Fitting a minibinder to a SnoaL-like protein

A site that mixes greasy side chains, charged groups and exposed backbone poses a chemical problem: a binder must cover the hydrophobic surface while replacing the water around any polar group it buries. The SnoaL-like protein from Silicimonas algicola presented such a site.

Target sequence: MYETISSFLDDLSADMSYGDYAGVSERFFFPTIIFVVGRIIAVDTQEQLASIALAYGEELARAGMHGRRLKLNAVSLDREGRHVAHVTASYFDAAGDSLDESRFRYFLREVEGPLKIEMIEMIDLPSLLKDFGAPLLAIAR

Starting 83-residue minibinder: MSEEVKKKLEEIIEAALRGAEGIDEAFERFSNAPDEVRKAMLKILSRVSKKLNGGKPPLIFDDENIKKKEKALREILEEVVNE

Here is the predicted structure of the unmutated complex.
């Protein structure tokens, strides 16, 4: 299971980096919940999630981030049969220098098929993304 | 729907409606809830999204906008609880 989840996260990261936001969206159950400190984002459709992923990628690019790497730190199993992936995201500039880190929990479930994300908890935000919700609110208009 | 499930749904929504002080509590209650409660909560959120957003950009709950969503949350909570 650890290797399966690690490969899943690598594939998700590749889709994000390549700008394949449709591919990103296919890796989620819907509706899905994204928790960001002080915010709950309820995502009802693949189209909504693709918009979030695009906004997230654009904010990262604007902040000078060239790449993101996910490190799987641990996998646990909750009472409801979800796999909880504990992940550190590292953000790099074009020179390869580390800009920031953030910690995530991905709540994954297998339901008659491949692993998909049911929920994401962003434990902390990079300082450059403190107003991440603001771009989403502008899109919601 | 059981009285226990109804109560847990109400607790999540009331926590979120307290704004910044309650949003983290609402998430903890939701994340740790039994599947029946989580599925019902997701149904409520999907319906609120369709009512307010027409199924467009995602529904966001934070300190600045949660009060604007209170009426829809309470109305749809009552609908789902009585199904």
């Amino acid at each position: 299971m650890y290797e399966t989840i690690s490969s899943f996260l690598d594939d998700l990261s590749a889709d994000m980096s390549y700008g394949d936001y449709a591919g990103v969206s296919e890796r989620f159950f819907f509706p899905t919940i994204i928790f960001v400190v002080g915010r709950i984002i309820a995502v009802d459709t693949q189209e909504q999630l693709a918009s979030i992923a695009l906004a997230y990628g654009e904010e990262l690019a604007r902040a000078g981030m060239h790449g993101r790497r996910l490190k799987l730190n641990a996998v646990s199993l909750d009472r409801e049969g979800r796999h909880v992936a504990h992940v550190t995201a590292s953000y790099f500039d074009a020179a390869g220098d580390s800009l920031d880190e953030s910690r995530f929990r991905y709540f994954l479930r297998e339901v008659e098929g491949p692993l998909k994300i049911e929920m994401i908890e962003m434990i902390d935000l990079p300082s450059l993304l403190k107003d991440f919700g603001a771009p989403l609110l502008a899109i919601a208009r | 729907m059981s009285e226990e499930v109804k109560k847990k749904l109400e607790e999540i929504i009331e926590a979120a409606l307290r704004g910044a002080e309650g949003i983290d509590e609402a998430f903890e209650r939701f994340s740790n809830a039994p599947d029946e409660v989580r599925k019902a909560m997701l149904k409520i959120l999907s319906r609120v999204s369709k009512k307010l957003n027409g199924g467009k950009p995602p529904l966001i709950f934070d300190d600045e906008n949660i009060k604007k969503k209170e009426k829809a949350l309470r109305e749809i909570l009552e609908e789902v609880v009585n199904e």

All structures and outcomes here were predicted by computer, and none was measured in an experiment. Each mutant was compared with its parent, the best design up to that point. Substitutions always refer to the binder.

The first mutant combined Leu42Phe, Pro58Ile and Leu59Phe, and scored far below the parent. Binder Leu42, in helix 3, had rested on target Pro31 and Ile33, and loop residue Pro58 on target Gln48 and Ile52. In the binder's strand, Leu59 had paired backbones with target Ala42. No reliable complex emerged to show which substitution mattered.

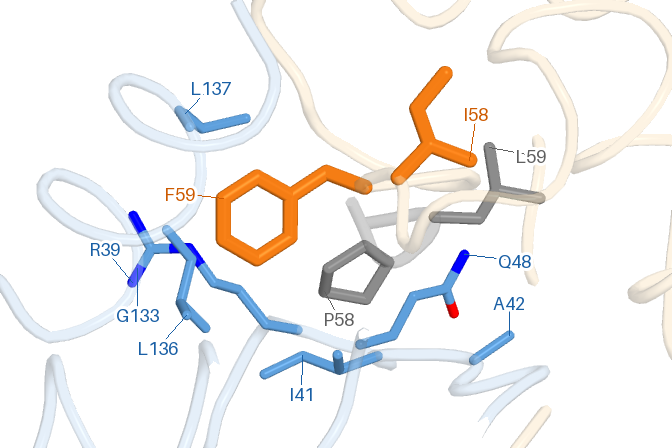
Leu59Phe and Pro58Ile overlaid on the parent's pose near target Ala42 and Gln48, with old side chains gray, new ones orange and target residues blue. Each close-up shows one of several predicted models, with close polar atoms joined by dashes; only those that persist from model to model count as bonds in the text.

Asp35His with Arg38Gln, both in helix 3, was predicted to diminish binding. The original residues had formed salt bridges with target Arg109 and Glu118, respectively. Removing those charges may have hurt, although the mutant's placement was uncertain.

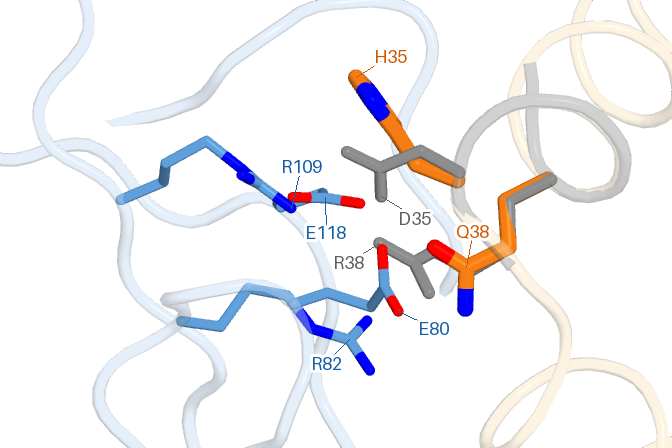
Asp35His and Arg38Gln overlaid on the parent's pose near target Arg109 and Glu118.

Phe30Tyr with Pro57Val was predicted to boost binding greatly, and both were carried forward. In helix 2, the tyrosine stayed on target Ile33 and Met119 and also reached Phe35. The loop valine remained against target Ala140 and gained a backbone hydrogen bond to Gln48, plausibly because valine has the amide hydrogen that proline lacks. Either could have driven the gain.

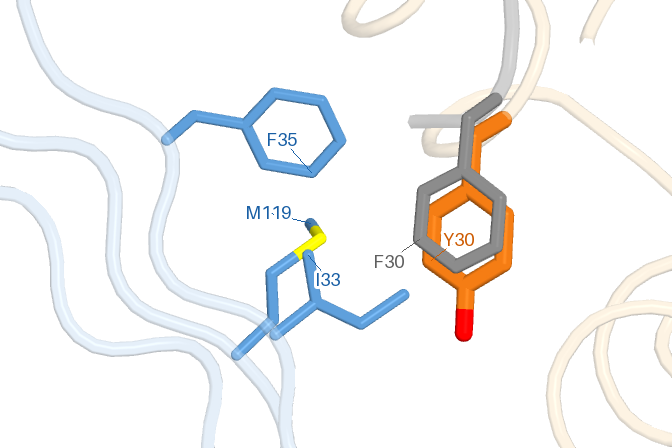
Phe30Tyr beside target Ile33, Phe35 and Met119.

Leu59Met with Asp62Tyr scored far below this new parent and could not be placed reliably. Binder Asp62, just past the strand, had formed a salt bridge with target Arg39 that tyrosine cannot reproduce. The methionine may also have unsettled the strand pairing.

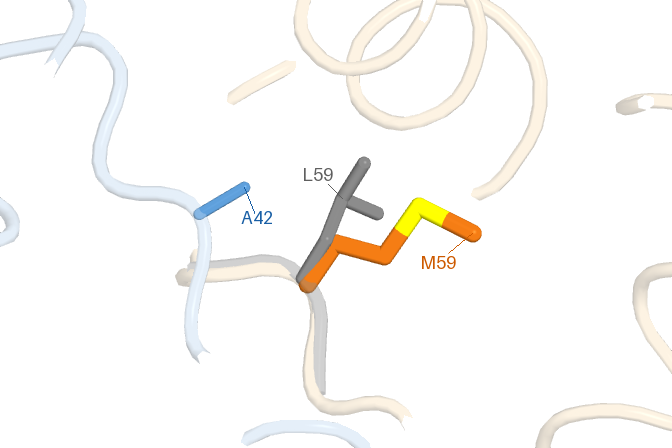
Leu59Met beside target Ala42.

Ala20Glu and Asp24Glu, in helix 2, were together predicted to stabilize the complex and were kept. Position 20 lost its contact with target Gly38, while position 24, previously without a steady partner, reached target Phe35. Glutamate's extra methylene may have supplied that reach.

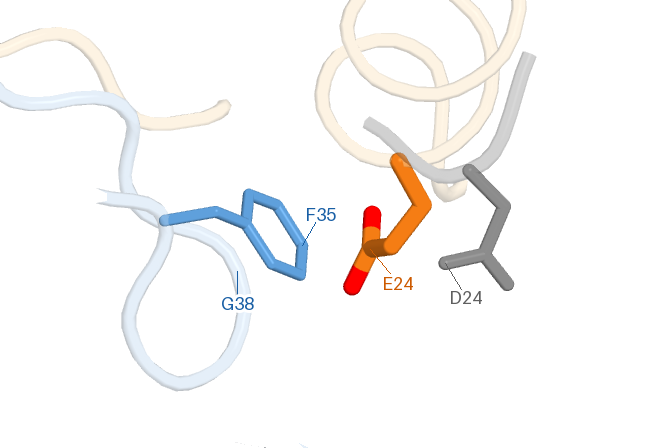
Asp24Glu with target Phe35 and Gly38.

The combination of Tyr30Asp, Val57His and Phe61Gln was predicted to be strongly deleterious. The rings at binder position 30 and strand position 61 had covered target Ile33 and Met119, and Ile40, respectively. Polar replacements probably suited those surfaces poorly, though there was no dependable structure to inspect.

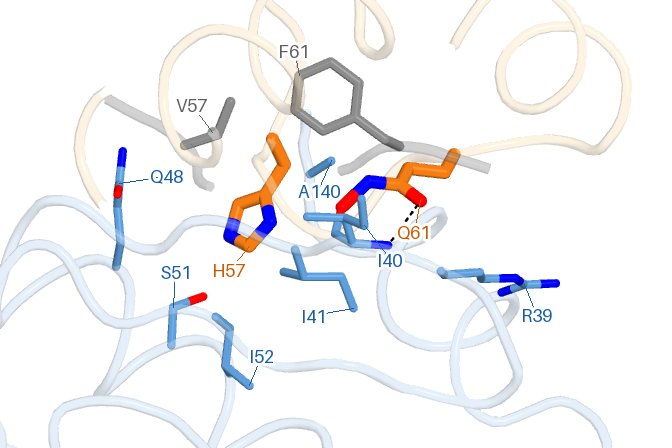
Val57His and Phe61Gln near target Ile40, Gln48 and Ala140.

A mutant carrying Ser49Asn, Pro58Lys and Phe61Ala scored far below the parent, with no clear binding mode. Binder Ser49 in helix 3 had only grazed the target, so the likelier costs were losing the proline against target Gln48 and Ile52 and the ring against Ile40.

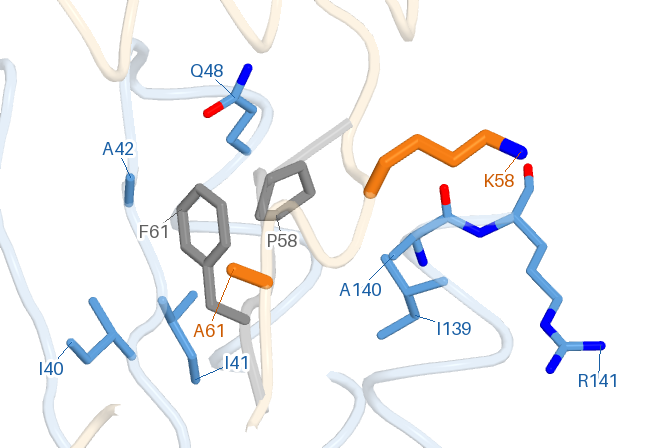
Pro58Lys and Phe61Ala overlaid on the parent's pose near target Ile40 and Gln48.

Ala33Lys, Asp35Tyr and Val57Ile were predicted to destabilize the complex severely. The lysine remained peripheral and the isoleucine kept valine's contacts, but the tyrosine merely leaned on target Arg109, where aspartate had paired with its charge. That exchange may have contributed, along with contacts lost from helix 2.

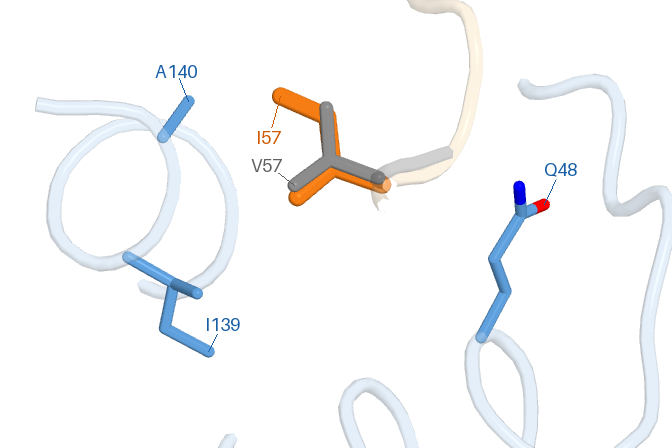
Val57Ile beside target Gln48, Ile139 and Ala140.

Next came Ala16Phe, Ile23Glu and Arg38Gln, which scored above the parent and were all retained. From helix 1, phenylalanine reached target Phe35 and Ile40, where alanine had made no lasting contact. The helix 2 glutamate lay along target Val36 and Gly38 as well as Arg39 and Ile40. The glutamine gave up a salt bridge to target Glu118 but hydrogen-bonded to Arg82, presumably easing repulsion from Arg82 and Arg109. Its presence here suggested that Asp35His had been the earlier liability, although the parents differed.

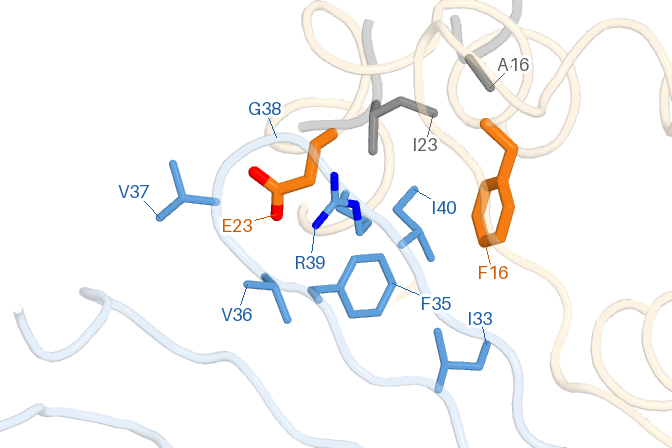
Ile23Glu and Ala16Phe near target Phe35, Val36, Arg39 and Ile40.

Ala33Leu, Leu42Phe and Leu45Ser were predicted to diminish binding sharply, and the docking became uncertain. The alanine's backbone had bonded to target Arg79, and the helix 3 leucines had covered target Pro31, Ile33 and Ala42. Phenylalanine may have crowded this patch, while serine offered little to cover it.

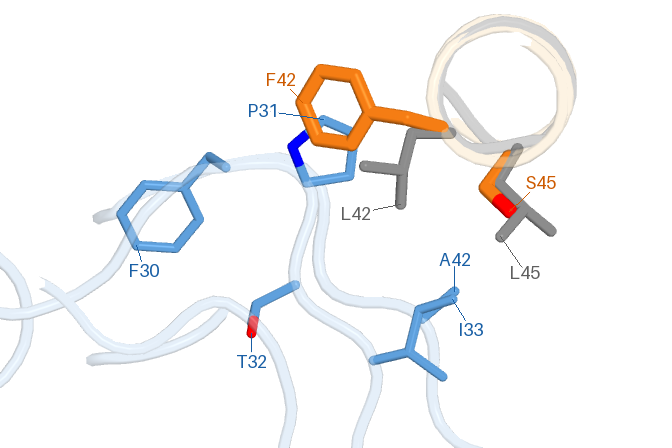
Leu42Phe and Leu45Ser overlaid on the parent's pose near target Pro31, Ile33 and Ala42.

With Glu23Met, Tyr30Phe and Val57Lys, the design scored far below the parent. Methionine lost touch with target Val36 and Arg39, phenylalanine withdrew from Ile33 and Phe35, and lysine traded the bond to target Gln48 for one to the Arg141 backbone. Thinner coverage of the target's strands was one possible cause.

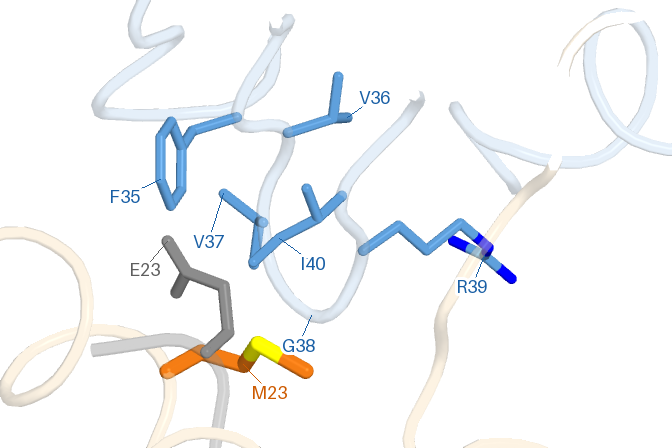
Glu23Met beside the target segment from Phe35 to Ile40.

Pairing Ser46Tyr with Ile60Asp was predicted to be highly deleterious. The helix 3 tyrosine kept serine's hydrogen bond to target Asp44 and added packing, but the binder shifted. In its strand, aspartate lost isoleucine's contacts with target Arg39 and Leu136. Both added bulk and lost hydrophobic contact could have been responsible.

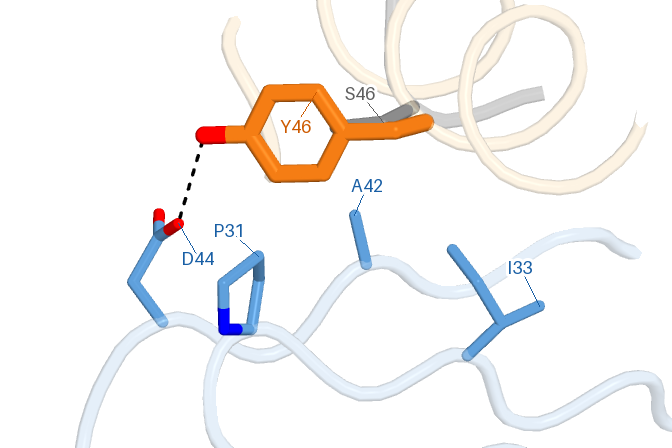
Ser46Tyr near target Pro31, Ile33 and Asp44, with the parent overlaid on the new pose.

Glu10Lys, Pro34Ser and Val57Lys were predicted to be neutral as a set, and the parent stayed. Binder position 10 had no steady partner, and position 34 only brushed target Arg79. The lysine at 57 again reached target Arg141, suggesting that its earlier companions, Glu23Met and Tyr30Phe, better explained that mutant's decline.

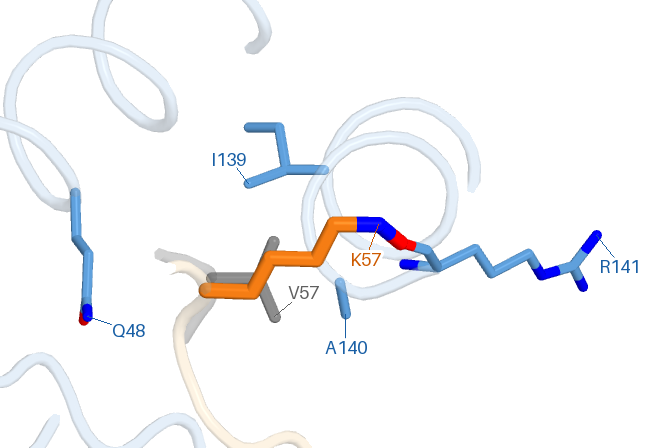
Val57Lys near target Gln48, Ala140 and Arg141.

Glu23Lys with Ile60Met scored far below the parent. The lysine made no stable contact, perhaps because target Arg39 repelled it. The methionine still touched that arginine but lost target Leu136.

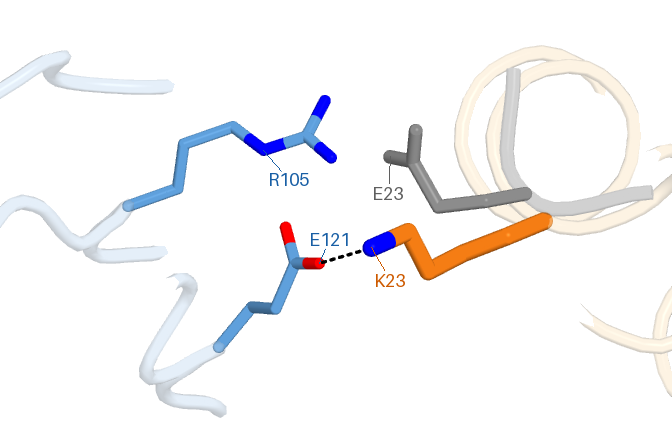
Glu23Lys with target Arg105 and Glu121, and the parent overlaid on the new pose.

Glu23Ser with Ser49Thr scored about level with the parent and was not adopted. Serine touched only target Gly38, while threonine stayed on target Asp44 without the hydrogen bond to Gln48. Apparently neither that bond nor a negative charge at position 23 was essential.

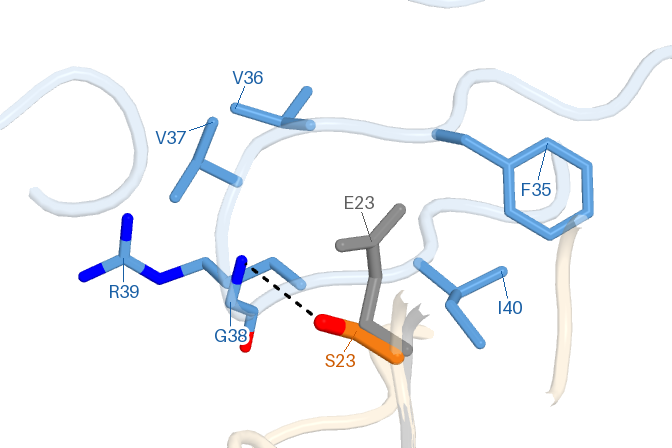
Glu23Ser beside target Val36, Gly38 and Arg39.

Pro34Glu and Leu59Phe were predicted to destabilize the complex greatly. Position 34 remained marginal. The phenylalanine preserved the backbone bond to target Ala42 but no longer nestled against it, and contacts from binder positions 16, 20 and 23 were lost. The ring may have disturbed the overall fit, though local contacts hardly explained so large a drop.

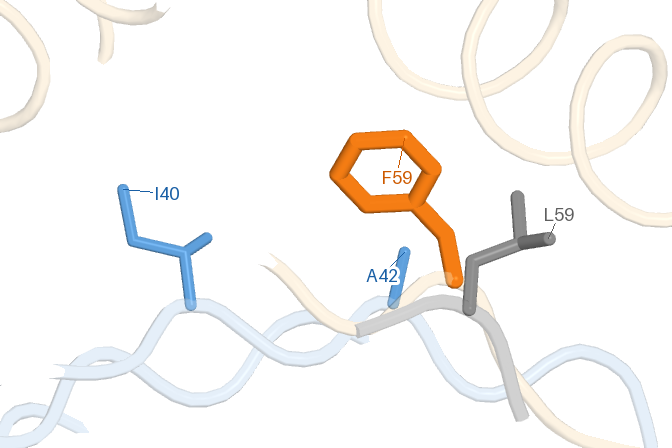
Leu59Phe beside target Ile40 and Ala42.

The mutant with Phe27Ile, Phe61Leu and Glu64Phe scored below the parent. In helix 2, isoleucine kept target Phe35 and Glu121 but lost Phe107. Leucine retained the backbone bond to target Ile40 without the packing, and loop position 64 lost its faint contact with target Leu137. The smaller side chains at 27 and 61 probably filled their sites less well.

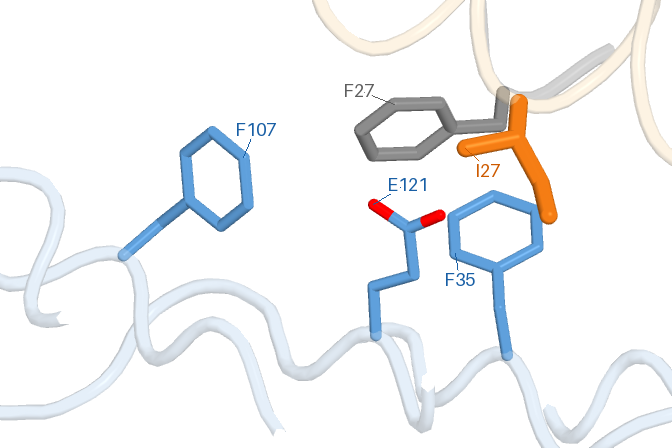
Phe27Ile beside target Phe35, Phe107 and Glu121.

Glu23Phe, Leu59Lys and Phe61Val were predicted to diminish binding drastically. The binder sat differently, with the new phenylalanine on target Phe35 and Glu121. Its strand lost the backbone bonds to target Ala42 and Ile40 and met Arg39 and Val37 instead, suggesting that side chains had helped hold the pairing in register.

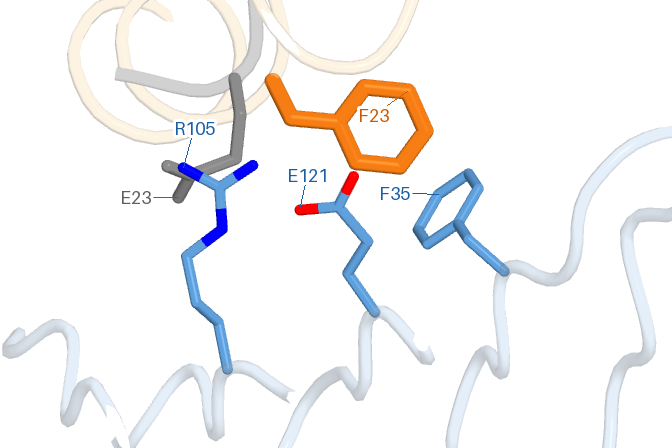
Glu23Phe near target Phe35 and Glu121, with the parent overlaid on the new pose.

Glu23Thr with Val57Lys was predicted to be neutral and was not kept. Threonine preserved glutamate's contacts apart from target Val36. Lysine kept the backbone bond to target Gln48 and added a bond to the Ala140 backbone, perhaps offsetting polar contacts lost from helix 3.

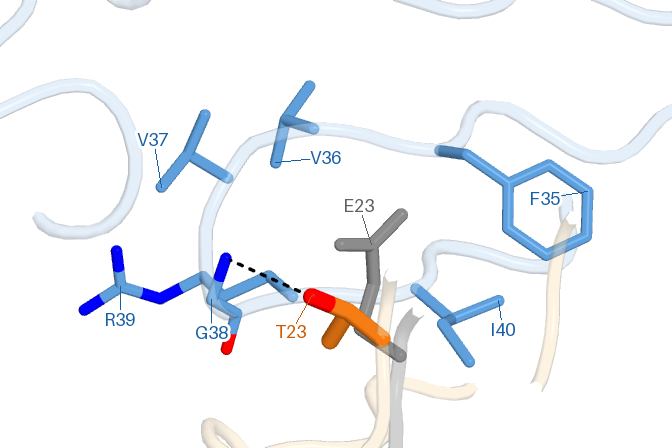
Glu23Thr beside target Gly38, Arg39 and Ile40.

The best design scored far above the start and had a confidently modelled interface. It carried Ala16Phe, Ala20Glu, Ile23Glu, Asp24Glu, Phe30Tyr, Arg38Gln and Pro57Val.

Final sequence: MSEEVKKKLEEIIEAFLRGEEGEEEAFERYSNAPDEVQKAMLKILSRVSKKLNGGKVPLIFDDENIKKKEKALREILEEVVNE

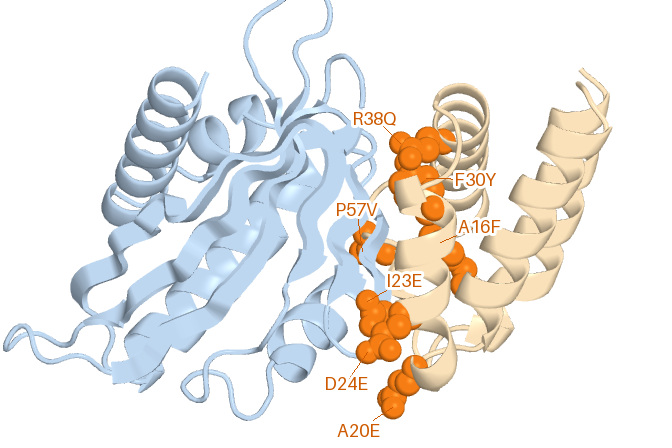
The final complex, with the target pale blue, the binder pale orange and side chains that differ from the start as orange spheres.

The predictions favored a binder strand paired with target Ile40 and Ala42, with hydrophobic Leu59, Ile60 and Phe61 flanked by Pro58 and by Asp62, the partner of target Arg39. Binder position 57 accommodated valine or lysine, both able to donate a backbone hydrogen bond. Aromatic binder residues Phe16, Phe27 and Tyr30 surrounded target Phe35, while binder Leu42 and Leu45 covered the patch around target Ile33.

At the polar margins, the favored design placed aspartate at 35 and neutral glutamine at 38 against target arginines, and a small serine at 46 against target Asp44. Binder position 23 tolerated glutamate, serine or threonine. Because substitutions came in groups, these preferences remain inferences, but the predictions argued against lysine, methionine or phenylalanine at 23, phenylalanine at 42 or 59, removing the acids at 35 or 62, and making the central hydrophobic contacts smaller or polar.